Minibinder design against an AA1-like domain-containing protein from Periconia

Target sequence: MQFLTLATLFAATAIASPLAARSTELVSTSDAVIVRNSDESVASISFTLSLDSTGETTGCTTGADANPDVNDPKFYYCDKKEYFFRYNEQVGYARFKLALVHQTSAFGGLQGNMTIGCNGPLPKVCSQVGKAEATLCSDDSCT

Starting binder sequence: DEDEELARRIEEVLRRIFRKLGLSVEVRSRLPSEPGRILEVSVYIYERGTRIRFYAEDPRPLLEYLERELRRVEQ

Predicted structure:
């Protein structure tokens, strides 16, 4: 009972805003291209990010020859800087897992994960097949 | 590294805020090497089974914000 009372008080404070109500947002990625090095490590990732609710789009890219390192993963800004992404891992030969963030406040936002599946011409270039969708949430409940 | 020190201070302030609110948390941060450095801070709240995240290109404004919140909850 005290924890529920404290959670209610926490929800009414400035810190409680990330905990007050869960926010969600549906996004999709399309036209993704993953370029690989000769050793099949990822050299670059690019795609179009779309918000389903508004139809808003932005281009997102690591840049050519960025060589994102899964052992020191970092975020890359999209063209609209409130959107950024990170390459987390390769989960299959042609399946790549990204983290996506829509920063909706000064320090917080919605986040989620997405796996992009792609085809040839392999092994050097992997072009996305269709679209991938993700739900971005104010907490981890959508991952 | 100065940003690493700021990240450590941010973690400590968050732990103090949640302790004052009576919530058990695990706080972690990730600060990748340059370029494209965005500090990610994760708070897992045991009583709720949920995790929240903060993102900051510059750790200083985040630390200042959290220090203000700490003062507010400590009165």

The site on this Periconia protein centers on a strand surface bearing Phe75, Tyr77, Phe84 and Val101, with Gln103, Gln111 and a loop carrying Phe107. Around it lie the target's charged Asp72, Lys74, Arg86 and Asp140, and its hydrophobic N-terminal stretch. The 75-residue binder has two helices and three strands. It starts with Ile38 and Tyr55 on the target's aromatic surface, and Pro61, Leu62 and Tyr65 around target Phe107.

Every structure and binding effect described here is a computational prediction, not a measurement. Each step edits the parent sequence, meaning the best design so far, and is compared with it. Residues belong to the binder unless marked as the target's.

Step 1. T50I replaces a third-strand threonine that has no steady contact with the target. The edit is predicted to be neutral and is not kept. Ile50 reaches target Pro18, but this small hydrophobic contact apparently adds little.

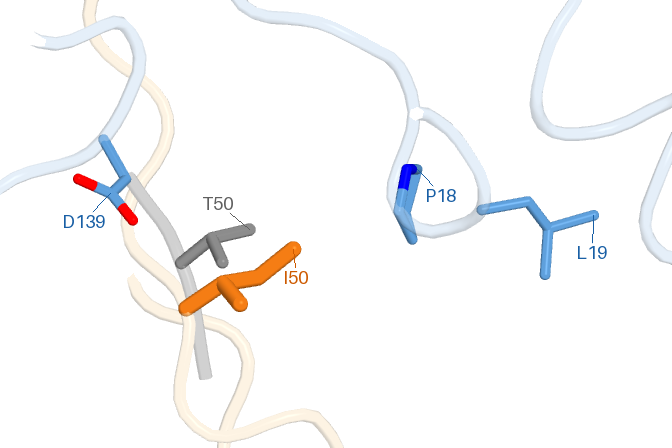
T50I with target Pro18, Leu19 and Asp139; in close-ups the old side chain is gray, the new one orange and the target's residues blue. Each close-up shows one of several predicted models, with close polar atoms joined by dashes; a bond that most other predictions lack is treated as absent in the text.

Step 2. F18R, R30Y, L62F and R72Y are made together. Phe18 rests on target Phe10, Arg30 sits near the like-charged target Arg86, Leu62 touches target Phe107, and Arg72 has no lasting contact. The set is predicted to diminish binding greatly and is dropped. The variant cannot be placed reliably on the target. Charging the hydrophobic position 18 or crowding position 62 could each be responsible.

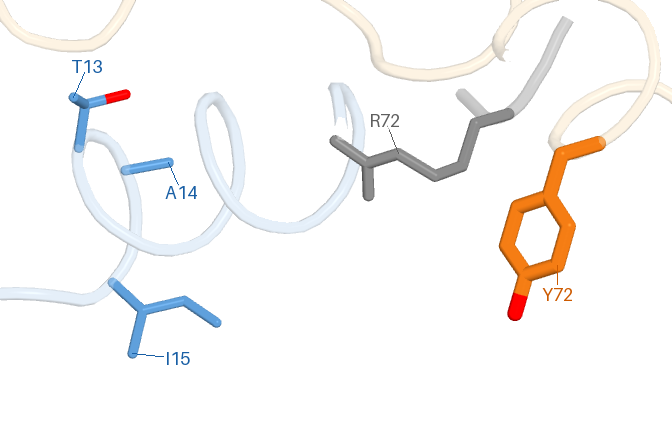
R72Y with target Thr13, Ala14 and Ile15.

Step 3. F18L, I38N and E69R alter the contact with target Phe10, the loop isoleucine lying across target Phe75, Tyr77 and Phe84, and a helix glutamate with no steady partner. The variant is expected to be a much weaker binder and is discarded. Its placement is uncertain. Polar asparagine is a poor match for three aromatic rings, making I38N a plausible cause, though it is not isolated.

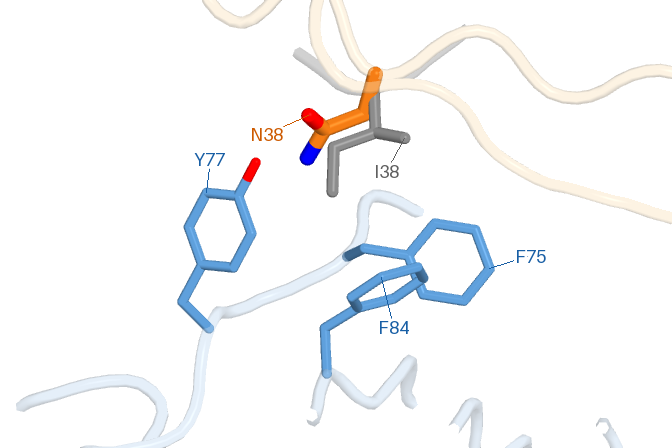
I38N laid onto the parent's pose, with target Phe75, Tyr77 and Phe84.

Step 4. G22R, L23I and E47K change loop residues without steady target contacts, while L62M changes a leucine against target Phe107. The combination is predicted to be strongly deleterious, so the parent sequence stands. No dependable complex emerges. Glycine allows turns that other residues make poorly, so the cost may lie in the binder's fold as well as at position 62.

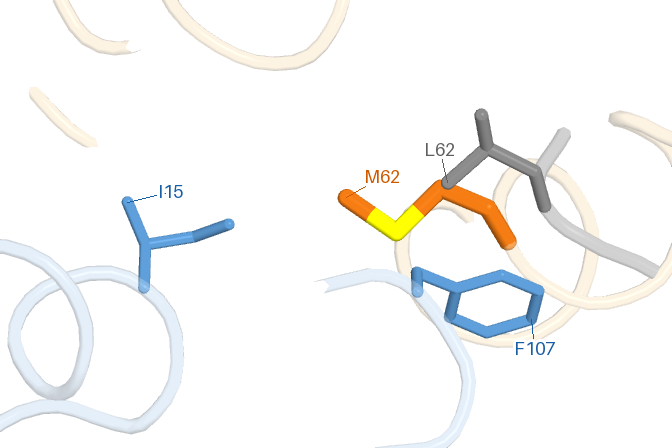
L62M laid onto the parent's pose, with target Ile15 and Phe107.

Step 5. L23I, at a loop position without contacts, accompanies E40F and R51N. Glu40 forms a salt bridge with target Arg86, and Arg51 forms one with target Asp140. These edits are predicted to diminish binding sharply and are not kept. Phe40 meets target Phe75 and Asn51 hydrogen-bonds to target Asp140, but both salt bridges disappear, as does the backbone hydrogen bond from Ser33 to target Asp72. The new contacts seem not to compensate.

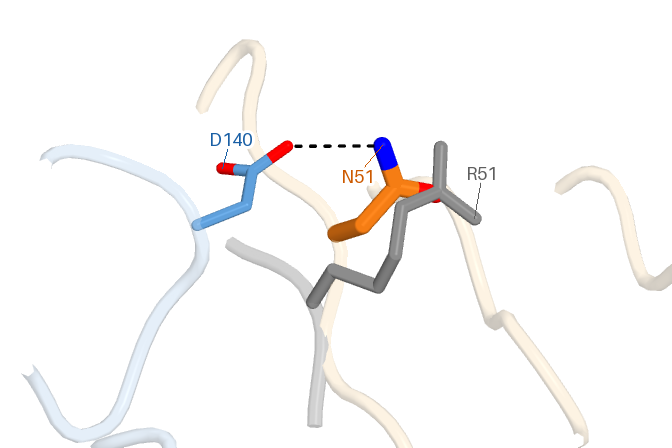
R51N with target Asp140.

Step 6. K20R and E69Q change helix residues with no steady contacts, and Y55W changes a third-strand tyrosine. Tyr55 lies against target Phe75, Phe84 and Val101, hydrogen-bonds to target Gln111, and uses its backbone to bond with target Gln103 and Phe107. The set is predicted to boost binding and becomes the parent sequence. Trp55 gives up the Gln111 hydrogen bond but keeps the rest, and also presses against target Gly108, Gly109 and Gln111. Gln69 touches target Leu9 and Phe10, while Arg20 stays free. Glu34 gains a salt bridge to target Lys74, Phe54 reaches target Ile15, and Arg53 trades its salt bridge with target Asp140 for a hydrogen bond to target Gln111. The larger ring probably fills the site better, although the credit is shared.

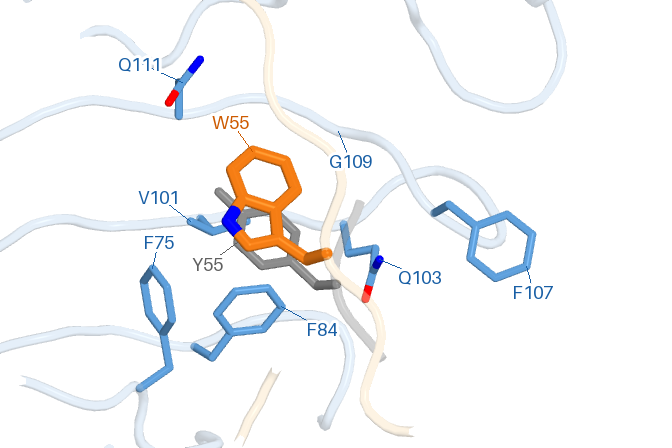
Y55W with target Phe75, Phe84, Val101, Gln103, Phe107, Gly109 and Gln111.

Step 7. R9E reverses the charge of a first-helix residue that has no steady target contact. The edit is predicted to be beneficial and is carried forward. Glu9 makes no contact either. Elsewhere, Phe18 gains target Ile15, and Ile45 and Arg48 gain target Leu19, while the second helix loses some contacts with target Leu9 and Thr13. The effect appears indirect, and the contacts do not explain it.

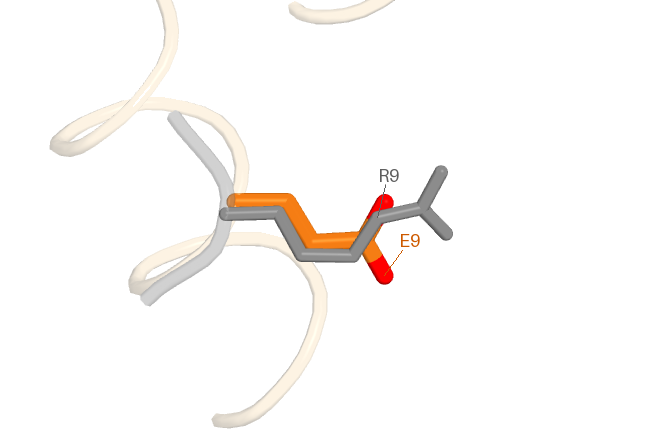
R9E, with no target residue close enough to be drawn.

Step 8. R30Q, F54H and L62M come together. Arg30 touches target Pro73 near target Arg86, Phe54 lies against target Ile15 and Phe107, and Leu62 also meets Phe107. The result is expected to be a weaker binder and is set aside. Gln30 only grazes its neighbors, and Met62 keeps its contact. His54 retains both partners and adds a hydrogen bond to the backbone of target Phe107, but its polar ring may suit these hydrophobic surroundings less well.

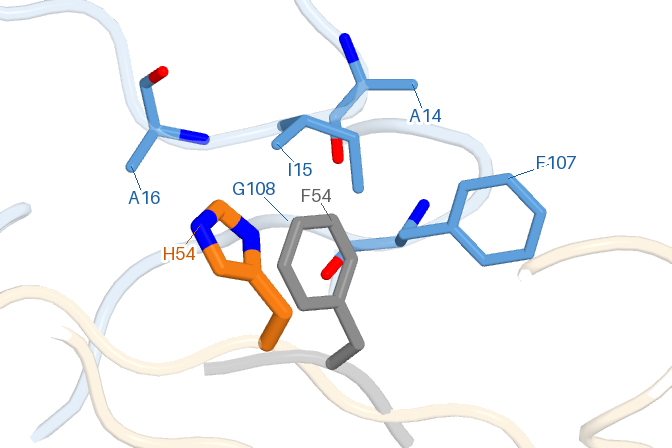
F54H with target Ala14, Ile15, Ala16, Phe107 and Gly108.

Step 9. The edits are R20K, I52L, R53K and L62R. Arg20 is free, Ile52 touches target Asp139, Arg53 hydrogen-bonds to target Gln111, and Leu62 contacts target Phe107. They are predicted to diminish binding greatly and are dropped. The binder shifts: Leu52 adds target Pro18, Lys53 loses the hydrogen bond, and Arg62 bonds to the backbone of target Ala106. Contacts with target Leu9, Lys74 and Phe75 are lost elsewhere. A charge beside target Phe107 may help displace the binder.

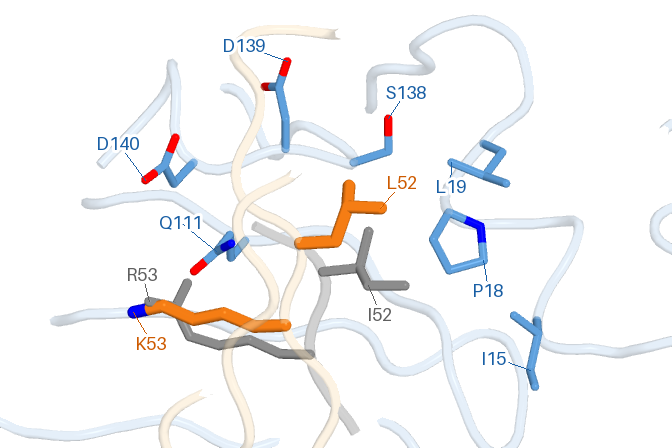
I52L and R53K with target Pro18, Leu19, Gln111, Asp139 and Asp140.

Step 10. I17S, F54V and P61M replace an isoleucine that grazes target Ile15, a phenylalanine spanning target Ile15 and Phe107, and a proline against that same Phe107. The trio is predicted to be deleterious and is not kept. The binder moves, with Ser17 skimming target Phe10, Val54 touching only target Phe107, and Met61 hardly reaching it. Valine is probably too short to span both hydrophobic partners.

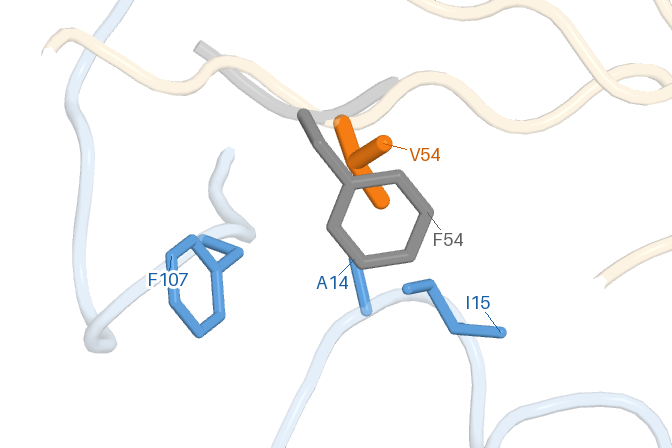
F54V with target Ala14, Ile15 and Phe107.

Step 11. F18Y, I38M and Y65H alter three packing residues. Phe18 meets target Ile15, Ile38 covers target Phe75, Tyr77 and Phe84, and Tyr65 touches target Ile15 and Phe107. A weaker binder is expected, and the parent sequence is unchanged. Tyr18 hydrogen-bonds to the backbone of target Ala16, but both it and His65 lose target Ile15, and Met38 loses target Phe75. Reduced hydrophobic coverage is the likely cost.

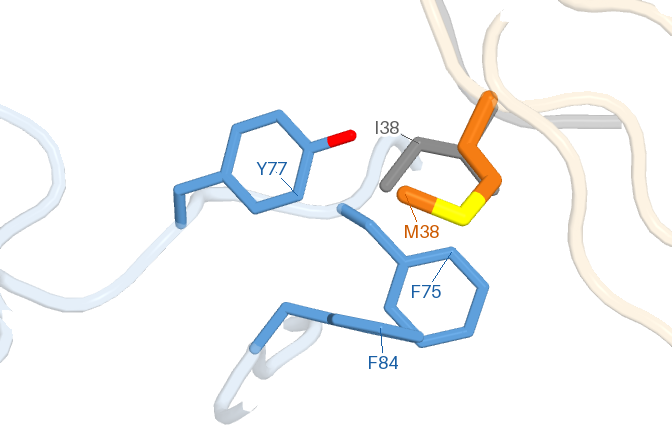
I38M with target Phe75, Tyr77 and Phe84.

Step 12. R48N, I52N, W55S and R72F are combined. Arg48 bonds to the backbone of target Leu19, Ile52 touches target Asp139, Trp55 fills the central site, and Arg72 brushes target Ala12. The set is predicted to be highly deleterious and is discarded. The model gives no trustworthy arrangement. Serine cannot cover the surface that tryptophan does, so W55S is the leading suspect.

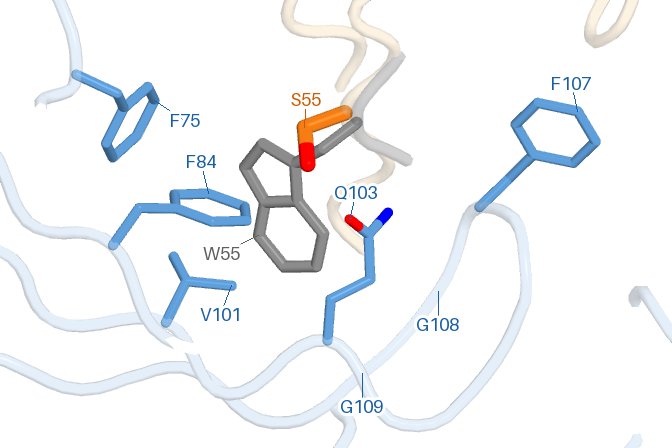
W55S laid onto the parent's pose, with target Phe75, Phe84, Val101, Gln103 and Phe107.

Step 13. P32G, T50I, R53S and P61A are made at once. Pro32 touches target Lys74, Thr50 touches target Asp139, Arg53 lies along target Gln111 and hydrogen-bonds to it, and Pro61 meets target Phe107. The variant is expected to be a stronger binder and becomes the parent sequence. Ile50 and Ala61 keep their partners, Ser53 keeps the hydrogen bond, and Gly32 only skims the target. The Pro35 backbone gains a hydrogen bond to target Lys74, while the Glu40 salt bridge and the Ile45 and Arg48 contacts with target Leu19 lapse. Smaller side chains and a freer loop may let the binder settle better. T50I was neutral alone in an earlier parent, which tentatively points to the other edits.

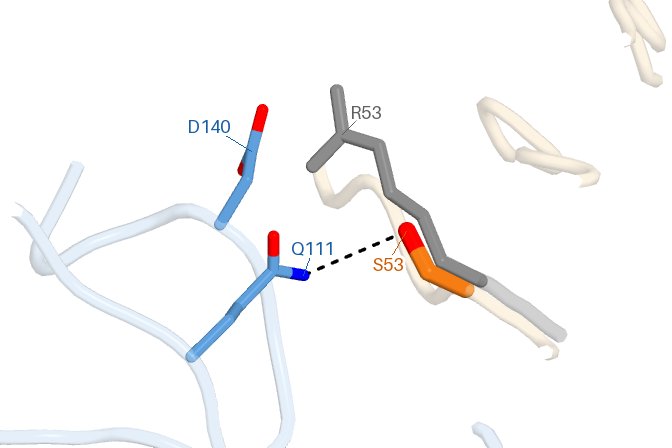
R53S with target Gln111 and Asp140.

Step 14. P35D, S53Q and W55T replace the proline whose backbone bonds to target Lys74, the serine bonded to target Gln111, and the central tryptophan. Together they are predicted to diminish binding severely and are dropped. The binder has no well-defined position. As in step 12, a small polar residue at position 55 probably leaves the target's hydrophobic center uncovered.

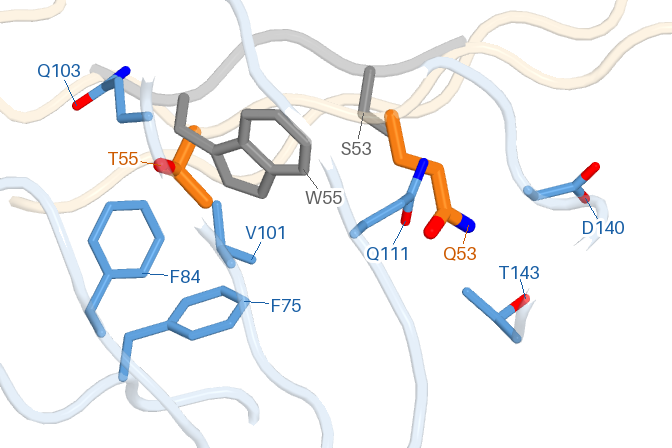
W55T and S53Q laid onto the parent's pose, with target Phe75, Phe84, Val101, Gln111 and Asp140.

Step 15. R51H, F54K and E57P fall in and just after the third strand. Arg51 holds target Asp140 through a salt bridge and backbone hydrogen bonds, Phe54 now only brushes target Ile15 and Phe107, and Glu57 hydrogen-bonds to target Tyr77. The variant is expected to be a far weaker binder and is not kept. No reliable complex is found. Losing two polar side-chain links and putting a charge among hydrophobic residues could all contribute.

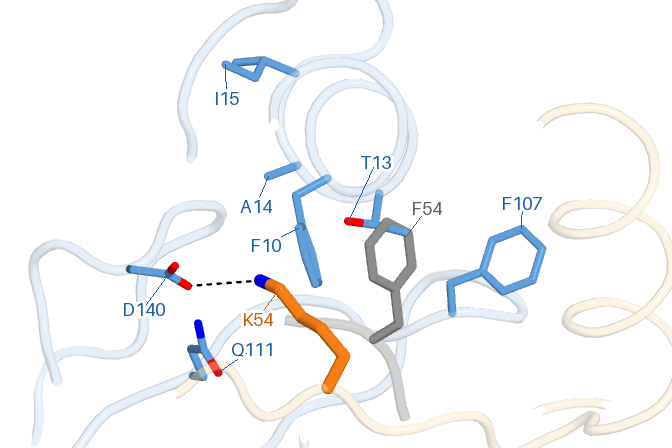
F54K with target Phe10, Thr13, Ala14, Ile15 and Phe107.

Step 16. L66I changes a second-helix leucine that rests on target Ile15. The predicted effect on binding is neutral, and the parent sequence stays. Ile66 keeps the contact, so either aliphatic shape seems adequate. Ile45, Arg48 and Ile50 pick up target Leu19 without evident benefit.

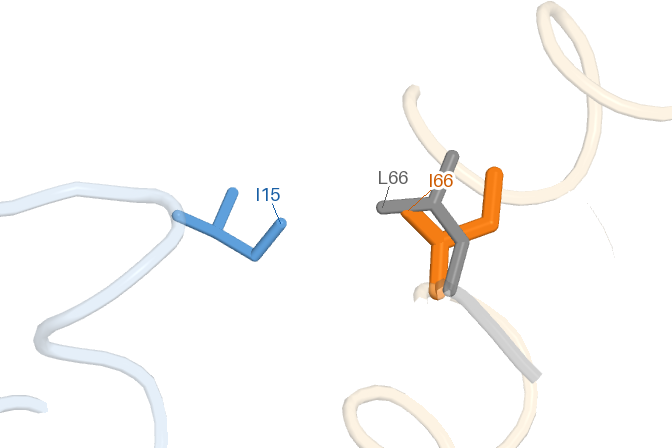
L66I with target Ile15.

Step 17. The edits are L21H, R30Q, S33L and E74N. Leu21 touches target Leu9, Arg30 touches target Pro73, Ser33 hydrogen-bonds to target Asp72 through side chain and backbone, and Glu74 is free. The set is predicted to be strongly deleterious and is discarded. His21 adds target Thr13 and Glu40 regains its salt bridge, but Gln30 and Leu33 make only glancing contact. The hydrogen bonds of positions 33, 35 and 53 vanish. Leucine has no hydroxyl to offer an aspartate, which may loosen this loop.

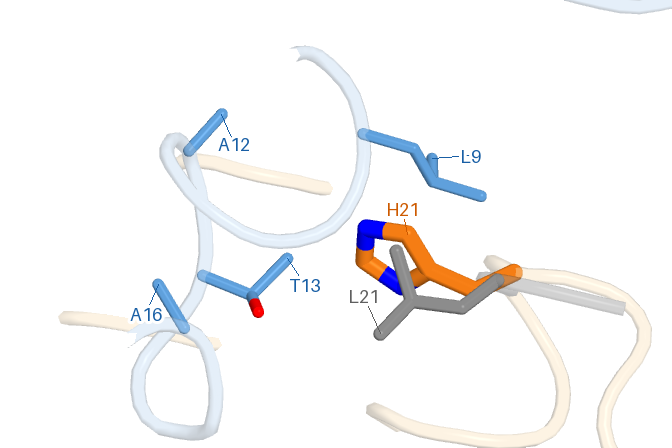
L21H with target Leu9, Ala12, Thr13 and Ala16.

Step 18. D58E lengthens an acidic loop residue with no steady target contact. Binding is predicted to be essentially unchanged, and the edit is not kept. Glu58 preserves the charge and is also free. The contacts with target Leu19 seen in step 16 reappear, again suggesting that they add little.

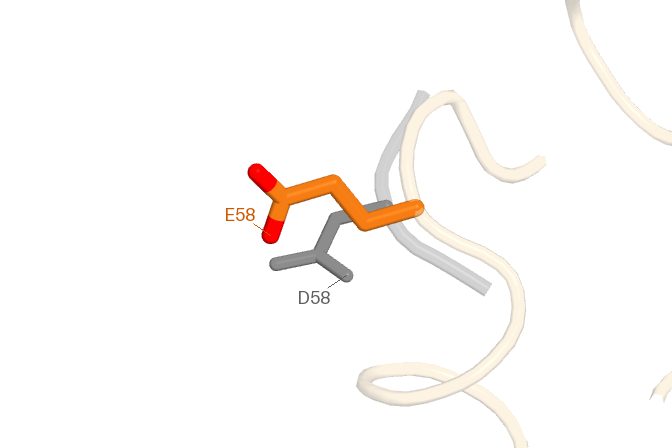
D58E, with no target residue close enough to be drawn.

Step 19. R20K, I45V, L62A and R72H are combined. Arg20 and Ile45 lack steady contacts, Leu62 lies against target Phe107, and Arg72 grazes target Thr8. The edits are predicted to diminish binding greatly and are dropped. Val45 touches target Leu19, and His72 bonds to the backbone of target Ala12. Ala62 still meets target Phe107, which loses Ala61 and gains Leu14 and Val41. Shrinking the leucine may open a gap that rearranges the packing around this ring.

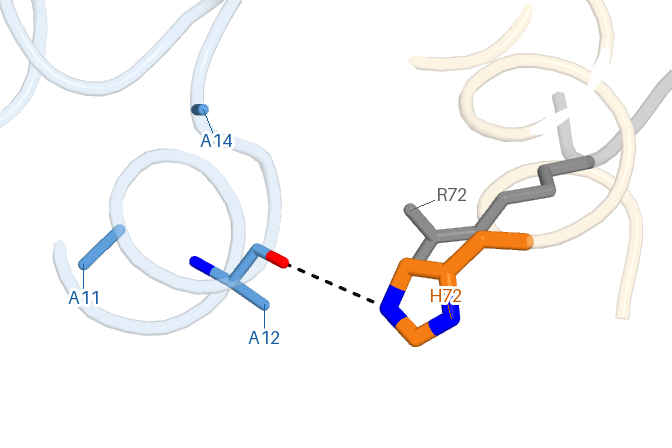
R72H with target Ala11, Ala12 and Ala14.

The best design comes from step 13 and carries R9E, K20R, P32G, T50I, R53S, Y55W, P61A and E69Q. It is expected to be a much stronger binder than the start, and its interface is modelled with confidence.

Final binder sequence: DEDEELAREIEEVLRRIFRRLGLSVEVRSRLGSEPGRILEVSVYIYERGIRISFWAEDPRALLEYLERQLRRVEQ

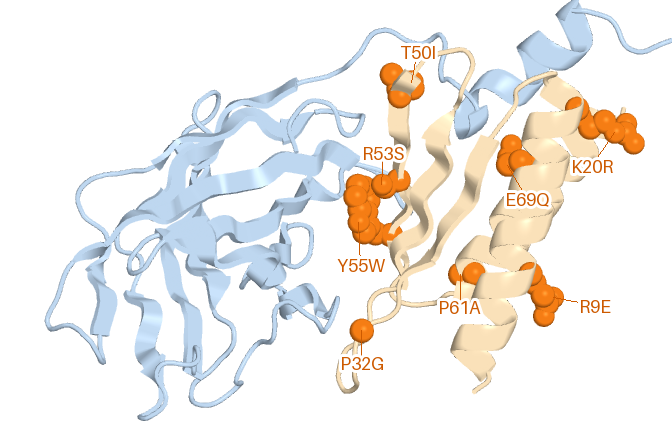
The whole final complex, with the target pale blue, the binder pale orange and side chains that differ from the start as orange spheres.

The predictions favor a large aromatic at position 55, best as tryptophan among the residues tried, covering target Phe75, Phe84 and Val101 while its backbone bonds to target Gln103 and Phe107. Beside it they favor Ile38 across the target's aromatic rings. Target Phe107 is best served by a hydrophobic cradle of Ala56, Ala61, Leu62 and Tyr65, with Phe54 nearby. Every variant that replaces Ile38, Phe54 or Leu62 fares worse, though always with other edits present. Position 66 accepts leucine or isoleucine against target Ile15.

At the rim, the predictions favor matched polar partners: Ser33 for target Asp72, the Pro35 backbone for target Lys74, Arg51 for target Asp140, Ser53 for target Gln111 and Glu57 for target Tyr77. They also favor glutamate over arginine at position 9, away from the interface. They argue against small polar residues at 38 or 55, charges at 54 or 62, and giving up the rim's hydrogen bonds and its salt bridge for new packing. Extra contacts around target Pro18 and Leu19 bring no consistent predicted gain.